# Fitting a nanobody to a strand and its flanking helices

The surface this nanobody covers is built from the target's N-terminal strand, the loop that follows it and the helices on either side. It is mostly nonpolar, dotted with histidines and exposed backbone. The target is a short chain dehydrogenase-like proteobacteria domain-containing protein from Novosphingobium.

Target sequence: MLVPVGPLPDDPLQAAARFHGEVLPGLLAHLEQAGDHLTLVFDPASFPHEDWRRAAIATLARERTPVRINAIAGDDPAALAATAHYIAHAPGLTGQYLIVAPD

Starting nanobody: QVQLQESGGGLVQAGGSLRLSCAASGSISSSKVDDWDRQAPGKQRELVATIIGKDATAYADSVKGRFTISRDNAKNTVYLQMNSLKPEDTAVYYCNAVYRSSDGPNDLYWGQGTQVTVSS

In silico complex, binder last:
């Protein structure tokens, strides 16, 4: 299942707070219906966002085993769709945050 | 408030075609991402087809060239055209949709599934 996170604030602390306070609870309420894998799609963000995003995905994947949970970030819909299908069909790939380059 | 309704499943002979539909009802923003998943008996759920935005599509290798995902935004409906069907395509097919809330998190919706059975 492929889930866009939606817009987040530009400030890294406020973005992390909104993701954990608003996005994540909504996602967890539906996680049982996601099957055995979930891929989050983040919009592109500047370097200060990379650490909190990576840590959030790693934590989420660890806390929700055996569901595989990964994330991708980018703004090229074709590259995002192709990468999402790669991740969905890669057994054992979990807890990863991948920045997707344009095709 | 939003409900997804899948339709178009059924029994078909190998080599045949079906068109699945996933219609959204209620008051919603434009969908950004739509998926079709499938689950065969005793198997894990498999991502089959994805459409992002206007026309960015991707498919599982097992269905490439046979299945086509499309979206009609005016009808809030996603289609999966399935051609050259094989017995291994037998599964329950689920549509998933993500609609943007105005200023909050995106809303997630799942269909109940529609059975596709391909006889040899």
């Amino acid at each position: 299942m492929l889930v866009p996170v939606g817009p987040l604030p530009d400030d890294p602390l406020q973005a992390a707070a909104r993701f954990h306070g608003e996005v994540l609870p909504g996602l967890l309420a539906h996680l049982e219906q996601a099957g055995d894998h979930l891929t989050l799609v983040f919009d592109p963000a500047s370097f200060p966002h990379e650490d909190w995003r990576r840590a959030a995905i790693a934590t989420l994947a660890r806390e929700r085993t055996p569901v595989r949970i990964n994330a991708i970030a980018g703004d090229d819909p074709a590259a995002l769709a192709a990468t999402a299908h790669y991740i969905a069909h890669a057994p054992g790939l979990t807890g990863q945050y991948l920045i997707v380059a344009p095709d | 408030q939003v409900q997804l309704q899948e339709s178009g499943g059924g029994l078909v002979q190998a080599g045949g075609s079906l068109r699945l539909s996933c219609a959204a009802s209620g008051s919603i923003s434009s969908s950004k991402v739509d998926d079709w998943d499938r689950q065969a008996p005793g198997k894990q759920r498999e991502l089959v087809a994805t459409i992002i935005g206007k026309d960015a599509t991707a498919y599982a290798d097992s269905v490439k060239g046979r299945f086509t995902i499309s979206r009609d935004n005016a009808k809030n409906t996603v289609y999966l055209q399935m051609n050259s069907l094989k017995p291994e395509d037998t599964a329950v097919y689920y549509c998933n949709a993500v609609y943007r809330s105005s200023d909050g998190p995106n809303d997630l919706y799942w269909g109940q599934g529609t059975q596709v059975t391909v006889s040899s």

Every structure and binding outcome here is a computer prediction, not a measurement. Each variant is made from, and compared with, the best design so far, called the reference. Mutations always belong to the binder, and both chains are numbered sequentially, without an antibody numbering scheme.

## 1. A58D/N106S

Ala58 in CDR2 rests against the target's Ala81 and His85, and its backbone hydrogen-bonds to that histidine. Asn106 in CDR3 bonds to the backbone of target Pro4. The variant scores far below the starting design.

Asp58 still bonds to His85 but leaves Ala81, while Ser106 merely grazes target Gly6. Several framework contacts vanish too. A charge on a nonpolar patch or the lost backbone bond could be responsible.

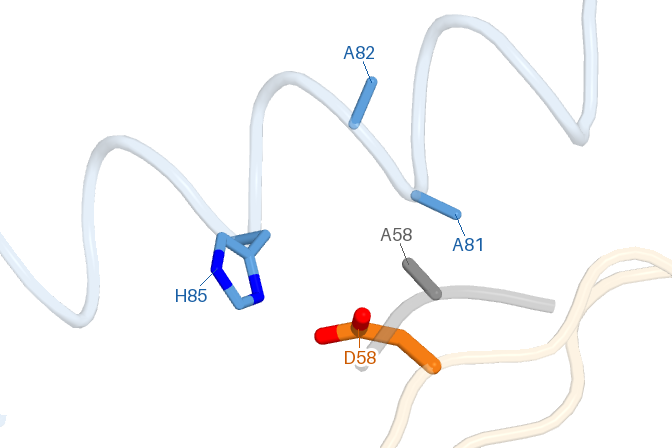
A58D by target Ala81, Ala82 and His85, with the old side chain gray, the new one orange and target residues blue. These views use one predicted model apiece and draw its polar contacts as dashes; the text follows the consensus of the predictions, so the two can differ.

## 2. A56Y/P105I

Ala56 in CDR2 touches the target's Pro77 and Ala78, while Pro105 in CDR3 has no steady partner. The modelled interaction gets much weaker, and the binder cannot be placed reliably. Tyrosine may be too bulky for position 56, though the pair cannot establish that.

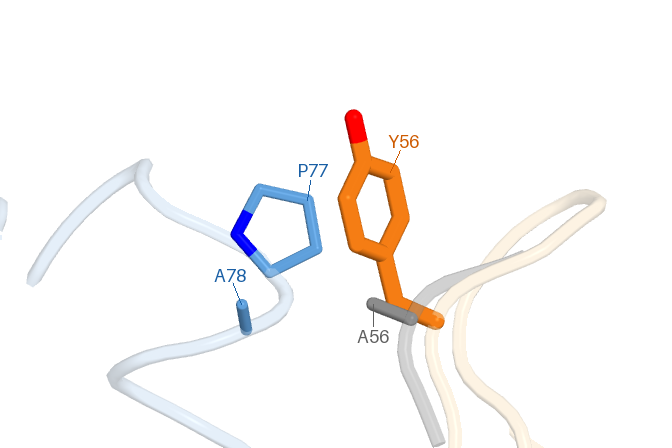
A56Y by target Pro77 and Ala78.

## 3. D35R/I52L

Asp35 in CDR1 hydrogen-bonds to the backbone of target Leu2. Ile52 in CDR2 nestles among the target's Leu2, Pro77, Leu80 and Ala81. Together, the mutations are predicted to be very harmful.

No trustworthy complex emerges. Arginine is longer than aspartate and cannot accept a hydrogen bond through its side chain, making it a plausible culprit.

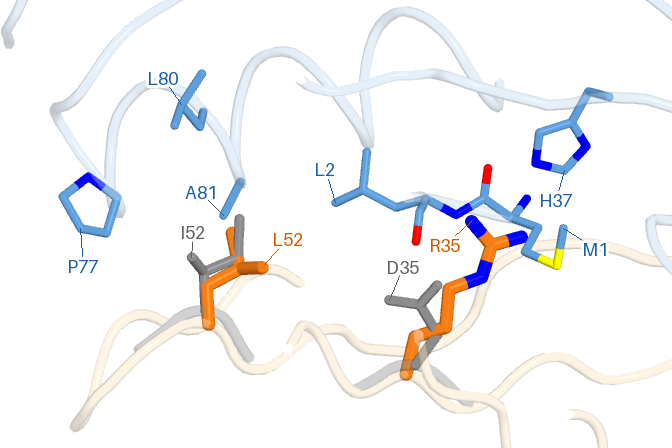
I52L and D35R overlaid on the reference pose, near target Met1, Leu2, Pro77 and Leu80.

## 4. D107Y/L108P

In CDR3, Asp107 makes no lasting contact, and Leu108 lies against the target's Val3, Leu27 and His30. This variant scores above the start and becomes the reference.

Tyr107 now covers target Gly26 and His30, Pro108 keeps Val3 and His30, and the binder's Asn96 reaches target Met1. Glycine leaves room on a helix for an aromatic ring, and proline may stiffen the loop, so either mutation could contribute.

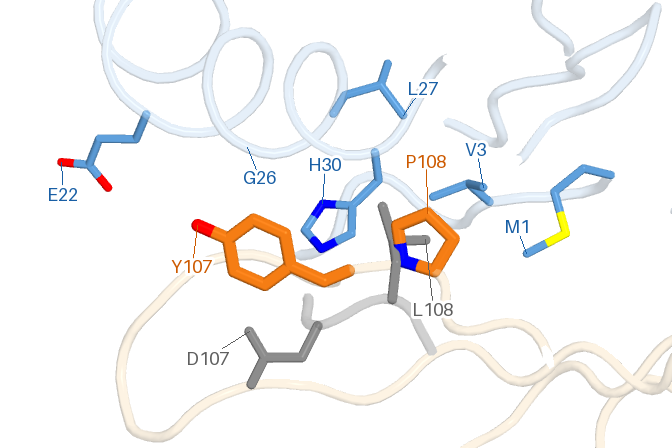
L108P and D107Y near target Val3, Gly26, Leu27 and His30.

## 5. V33A/A58S

Val33 in CDR1 touches the target's Leu2 and Pro4, and Ala58 sits against its Ala81 and His85. With both replaced, the modelled interaction gets weaker.

Ser58 preserves alanine's contacts, but Ala33 reaches only Pro4. The binder's Ile52 also loses target Pro77, and its Trp110 loses a bond to the backbone of target Gln33. Thinner packing may explain the drop.

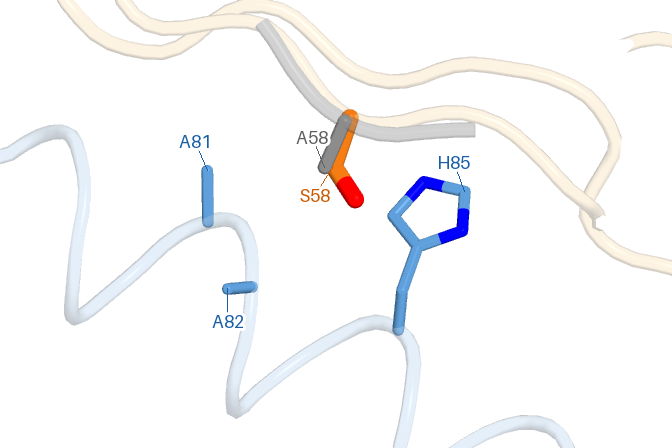
A58S by target Ala81, Ala82 and His85.

## 6. A56M/N96M

Methionines replace Ala56, beside target Pro77 and Ala78, and Asn96, the CDR3 residue against target Met1. The variant falls far below the reference, and its placement is uncertain. Either longer side chain could be crowding the interface.

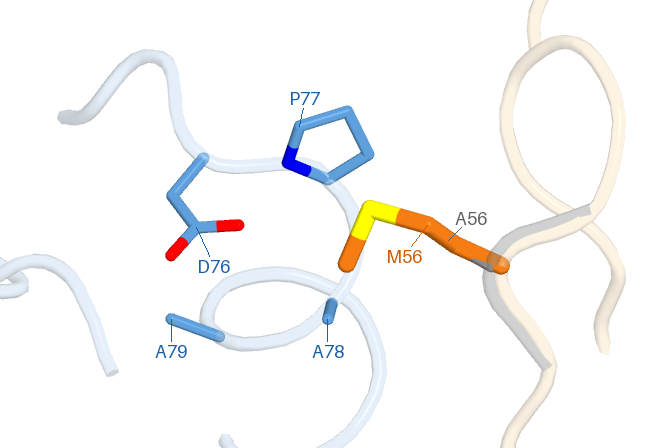
A56M overlaid on the reference pose, near target Pro77 and Ala78.

## 7. D35L/Y59T/N96M

Asp35 bonds to the backbone of target Leu2, Tyr59 in CDR2 skims target His85, and Asn96 meets target Met1. Changing all three is predicted to be very harmful.

The model finds no dependable binding position. Putting greasy side chains at both 35 and 96 may leave the target strand's backbone without polar partners.

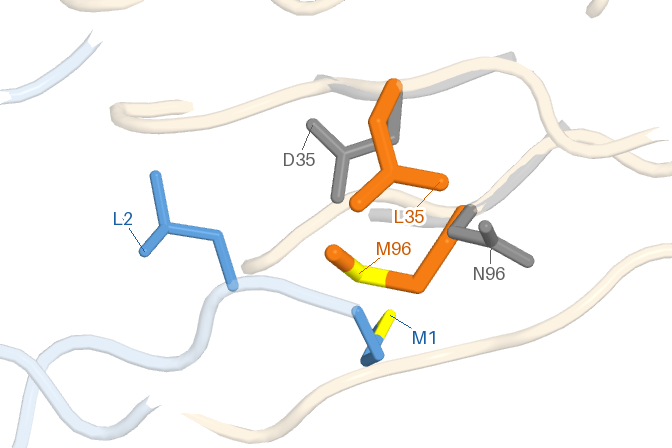
D35L and N96M overlaid on the reference pose, near target Met1 and Leu2.

## 8. A56T

Ala56, next to the target's Pro77 and Ala78, now changes alone. The variant scores level with the reference and is not kept.

Thr56 touches the same residues, so a modest increase in size seems tolerable. Elsewhere, the binder's Arg45 and Pro108 gain contacts while Asp35 and Thr50 lose some, perhaps cancelling out.

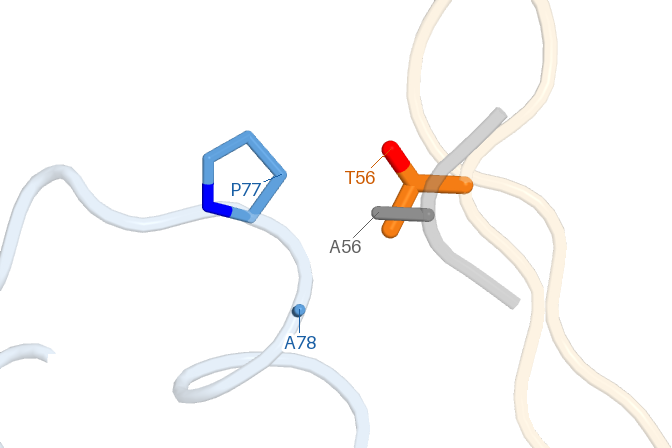
A56T by target Pro77 and Ala78.

## 9. A56I/V98Y

Ala56 contacts target Pro77 and Ala78, and Val98 in CDR3 contacts target Val3 and Pro4. The modelled interaction weakens sharply.

Both new residues keep those partners, but the binder's Thr50 loses its backbone bond to target His85, Ile52 loses target Leu80, and Pro108 loses target Val3. The added bulk may prop the surfaces apart.

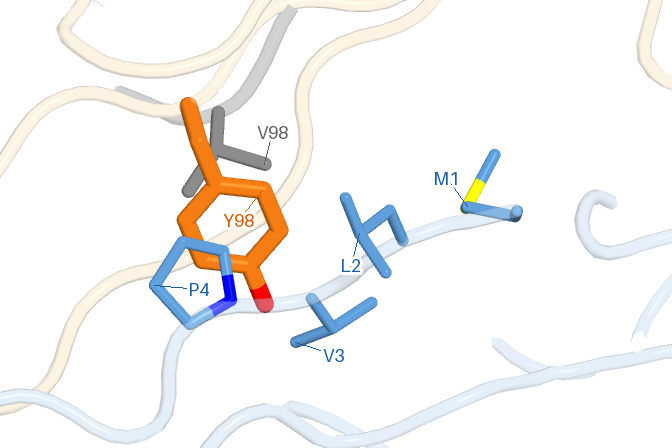
V98Y by target Met1, Leu2, Val3 and Pro4.

## 10. T50K/P105K

Thr50 in CDR2 lies against target His85 and hydrogen-bonds to it through both side chain and backbone. In this reference, Pro105 touches target Val23. The double lysine variant scores far lower.

It has no reliable docking position. A long, charged lysine is probably a poor substitute for threonine's close fit, although position 105 may share the blame.

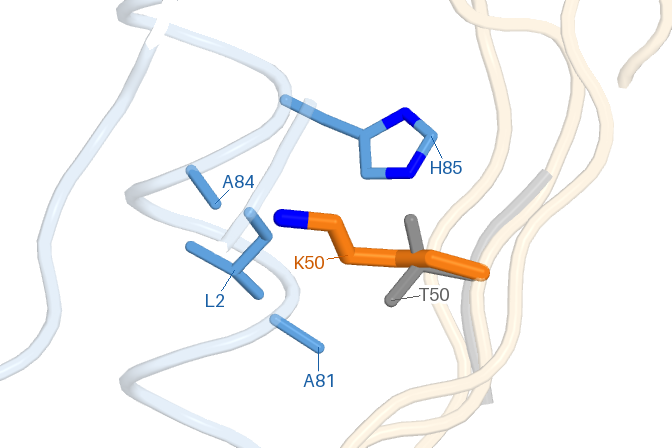
T50K overlaid on the reference pose, near target Leu2, Ala81, Ala84 and His85.

## 11. N96F

Asn96, which touches target Met1, becomes an aromatic residue. The mutation is predicted to be harmful.

Phe96 still meets Met1, but the binder's Pro105, Pro108 and Trp110 each lose an interaction. The ring seems to displace its neighbors without finding a new partner.

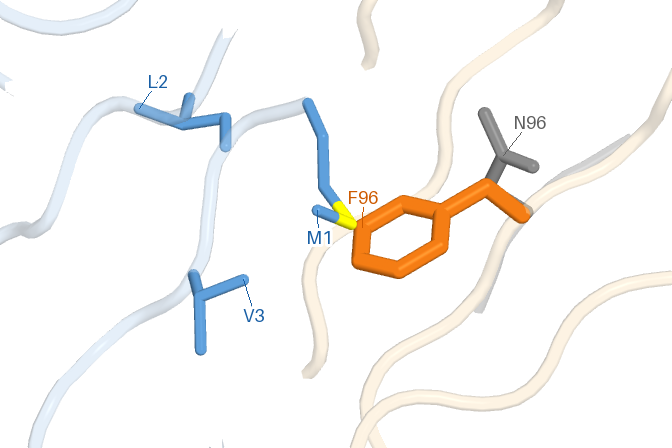
N96F by target Met1, Leu2 and Val3.

## 12. Y59L/N96D

Tyr59 only brushes target His85, and Asn96 adjoins target Met1. This pair is predicted to be harmless but brings no gain, so the reference stays.

Leu59 and Asp96 reproduce the old contacts. Aspartate is nearly the same shape as asparagine, suggesting that size matters more than charge at 96.

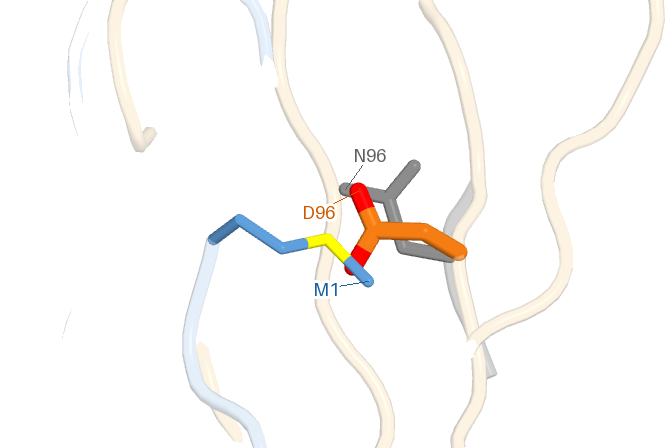
N96D by target Met1.

## 13. A58I

Ala58 sits against the target's Ala81 and His85, with a backbone bond to the latter. Isoleucine here scores far below the reference.

The binder no longer settles convincingly on the target. Its backbone runs close to the helix at this point, which probably leaves no room for a branched side chain.

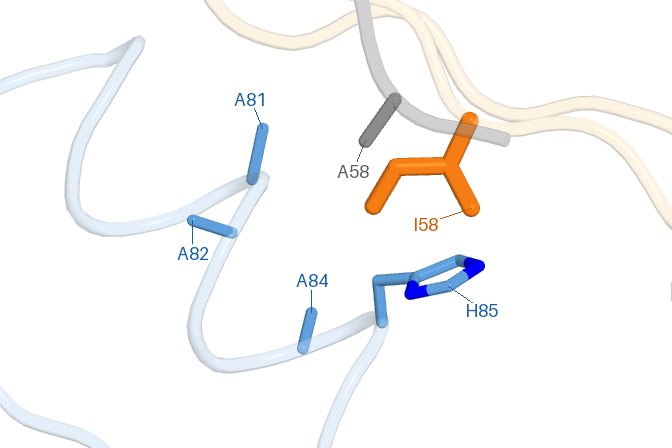
A58I by target Ala81, Ala82, Ala84 and His85.

## 14. T50H

Thr50, a hydrogen-bonding partner of target His85, changes by itself. The modelled interaction becomes much weaker, with no credible arrangement of the two proteins. Histidine can form hydrogen bonds too, so the likely problem is fitting its ring into threonine's space.

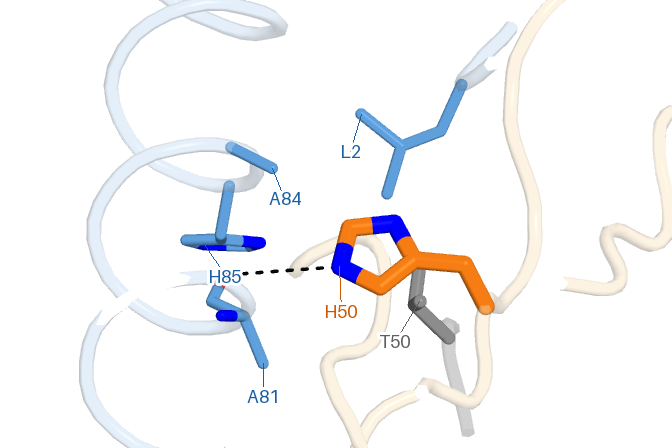
T50H by target Leu2, Ala81, Ala84 and His85.

## 15. D35M

Asp35 hydrogen-bonds to the backbone of target Leu2. With methionine in its place, the design scores below the reference.

Met35 lies against target Met1 and Leu2 but forms no such bond. Nonpolar contact apparently does not make up for losing a short, polar partner for the strand.

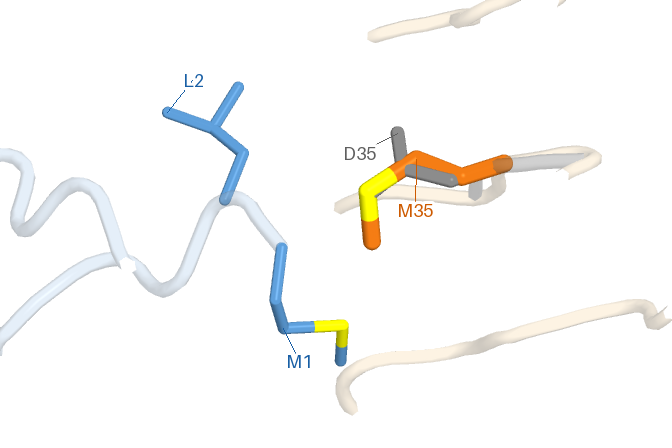
D35M by target Met1 and Leu2.

## 16. I52L/P108Q

Ile52 fills the patch around target Leu2, Pro77, Leu80 and Ala81, while Pro108 touches target Val3 and His30. The combination is predicted to be very harmful.

The complex is too uncertain to read contacts from. Glutamine brings a flexible, polar chain to a largely nonpolar spot, but its effect cannot be separated from leucine's.

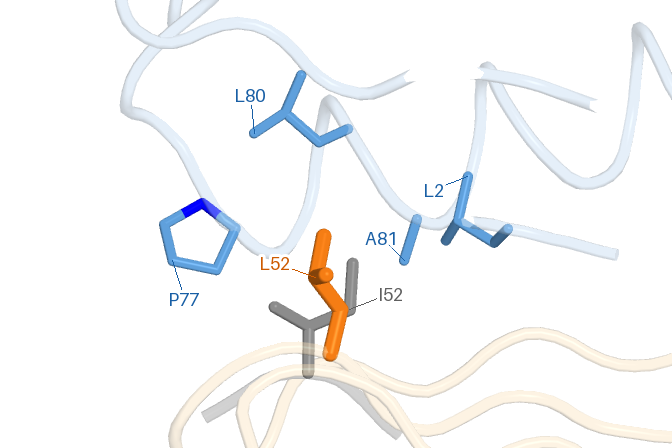
I52L by target Leu2, Pro77, Leu80 and Ala81.

## 17. P108L

Pro108, against target Val3 and His30, reverts to leucine while Tyr107 stays. The modelled interaction gets weaker.

Leu108 keeps both partners and adds target Met1. However, the binder's Pro105 and Trp110 lose interactions, and its Arg100 comes near the like-charged target Arg18. Proline therefore helps in its own right, perhaps by shaping CDR3.

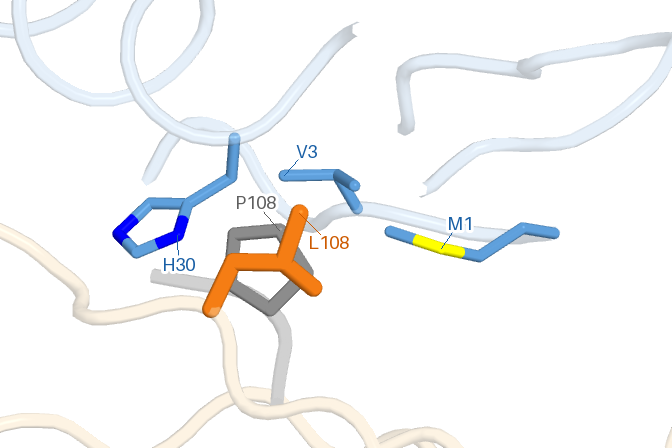
P108L by target Met1, Val3 and His30.

## 18. P105I

Pro105 rests on the target's Val23. Replacing it with isoleucine is predicted to be helpful, and this variant becomes the reference.

Ile105 leans on target Glu22 instead, and the binder's Pro108 gains target Leu27. The loop may be sitting more snugly along the helix. This also points toward Tyr56 as the problem in variant 2.

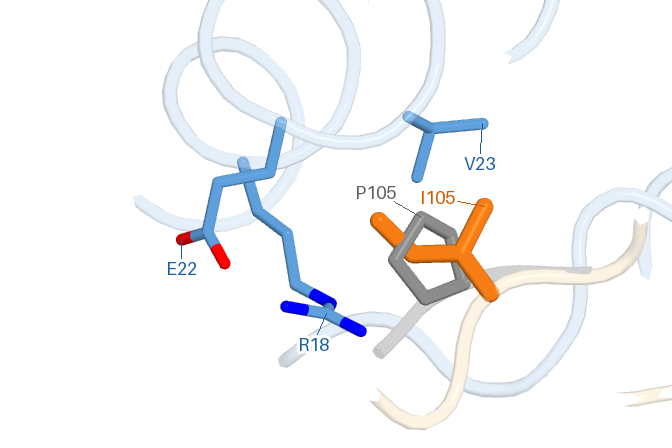
P105I by target Arg18, Glu22 and Val23.

## 19. V33A/I52L/A56G

Val33 touches target Leu2 and Pro4, Ile52 spans target Leu2, Pro77, Leu80 and Ala81, and Ala56 meets target Pro77 and Ala78. The variant scores above the reference and replaces it.

Ala33 keeps only Pro4, Leu52 keeps Pro77 and Leu80, and Gly56 just skims the helix. The binder's Thr50 loses its backbone bond, while framework Glu46 gains packing and a hydrogen bond with target His89. Smaller side chains may let the binder settle differently, but no single mutation can take the credit. V33A and I52L both appeared in lower-scoring variants, so context matters.

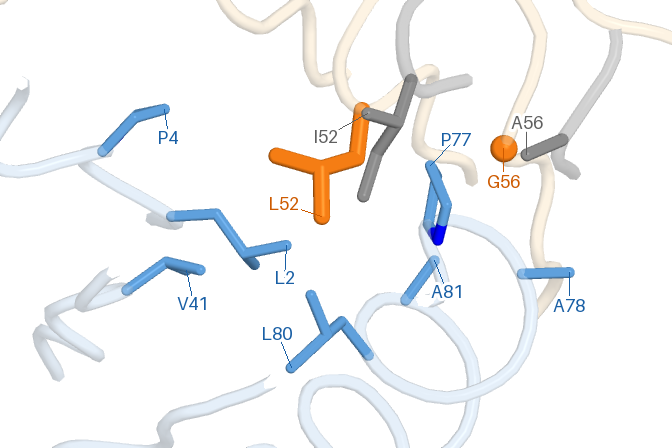
I52L and A56G near target Leu2, Pro77, Ala78, Leu80 and Ala81.

## What this target wants

The best design is variant 19, carrying V33A/I52L/A56G/P105I/D107Y/L108P. It scores far above the start, and its interface is predicted with confidence.

Final nanobody: QVQLQESGGGLVQAGGSLRLSCAASGSISSSKADDWDRQAPGKQRELVATILGKDGTAYADSVKGRFTISRDNAKNTVYLQMNSLKPEDTAVYYCNAVYRSSDGINYPYWGQGTQVTVSS

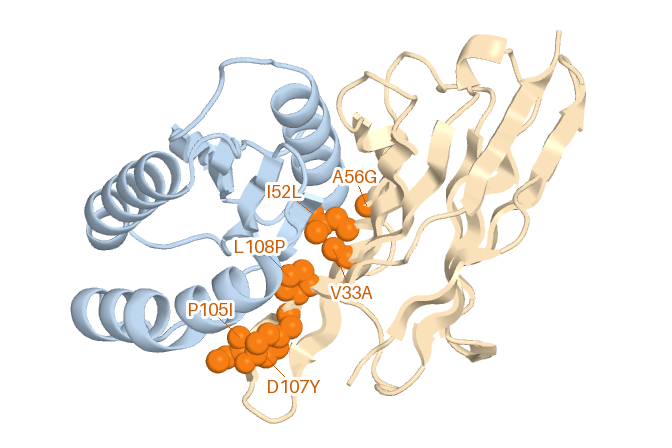
The final complex, with the target pale blue, the binder pale orange and side chains that differ from the start as orange spheres.

Along the target's N-terminal strand and loop, the predictions favor keeping the binder's Asp35 and Asn106 as backbone partners, with compact residues at 33, 96 and 98. Against the helix running from target Glu22 to His30, they favor isoleucine at binder position 105, tyrosine at 107 and proline at 108, with Trp110 alongside.

Against the helix carrying target Pro77 and His85, the predictions favor a close approach: threonine at binder position 50, an aliphatic side chain at 52, a small residue at 56 and alanine at 58. Framework residues 44 to 47 extend the interface to target Asp36 and His89.

The clearest things to avoid are extra bulk at binder positions 50, 58 and 96, and trading Asp35 for a greasy residue. Large side chains at 56 and 98 are also suspect, though they appear only alongside other mutations.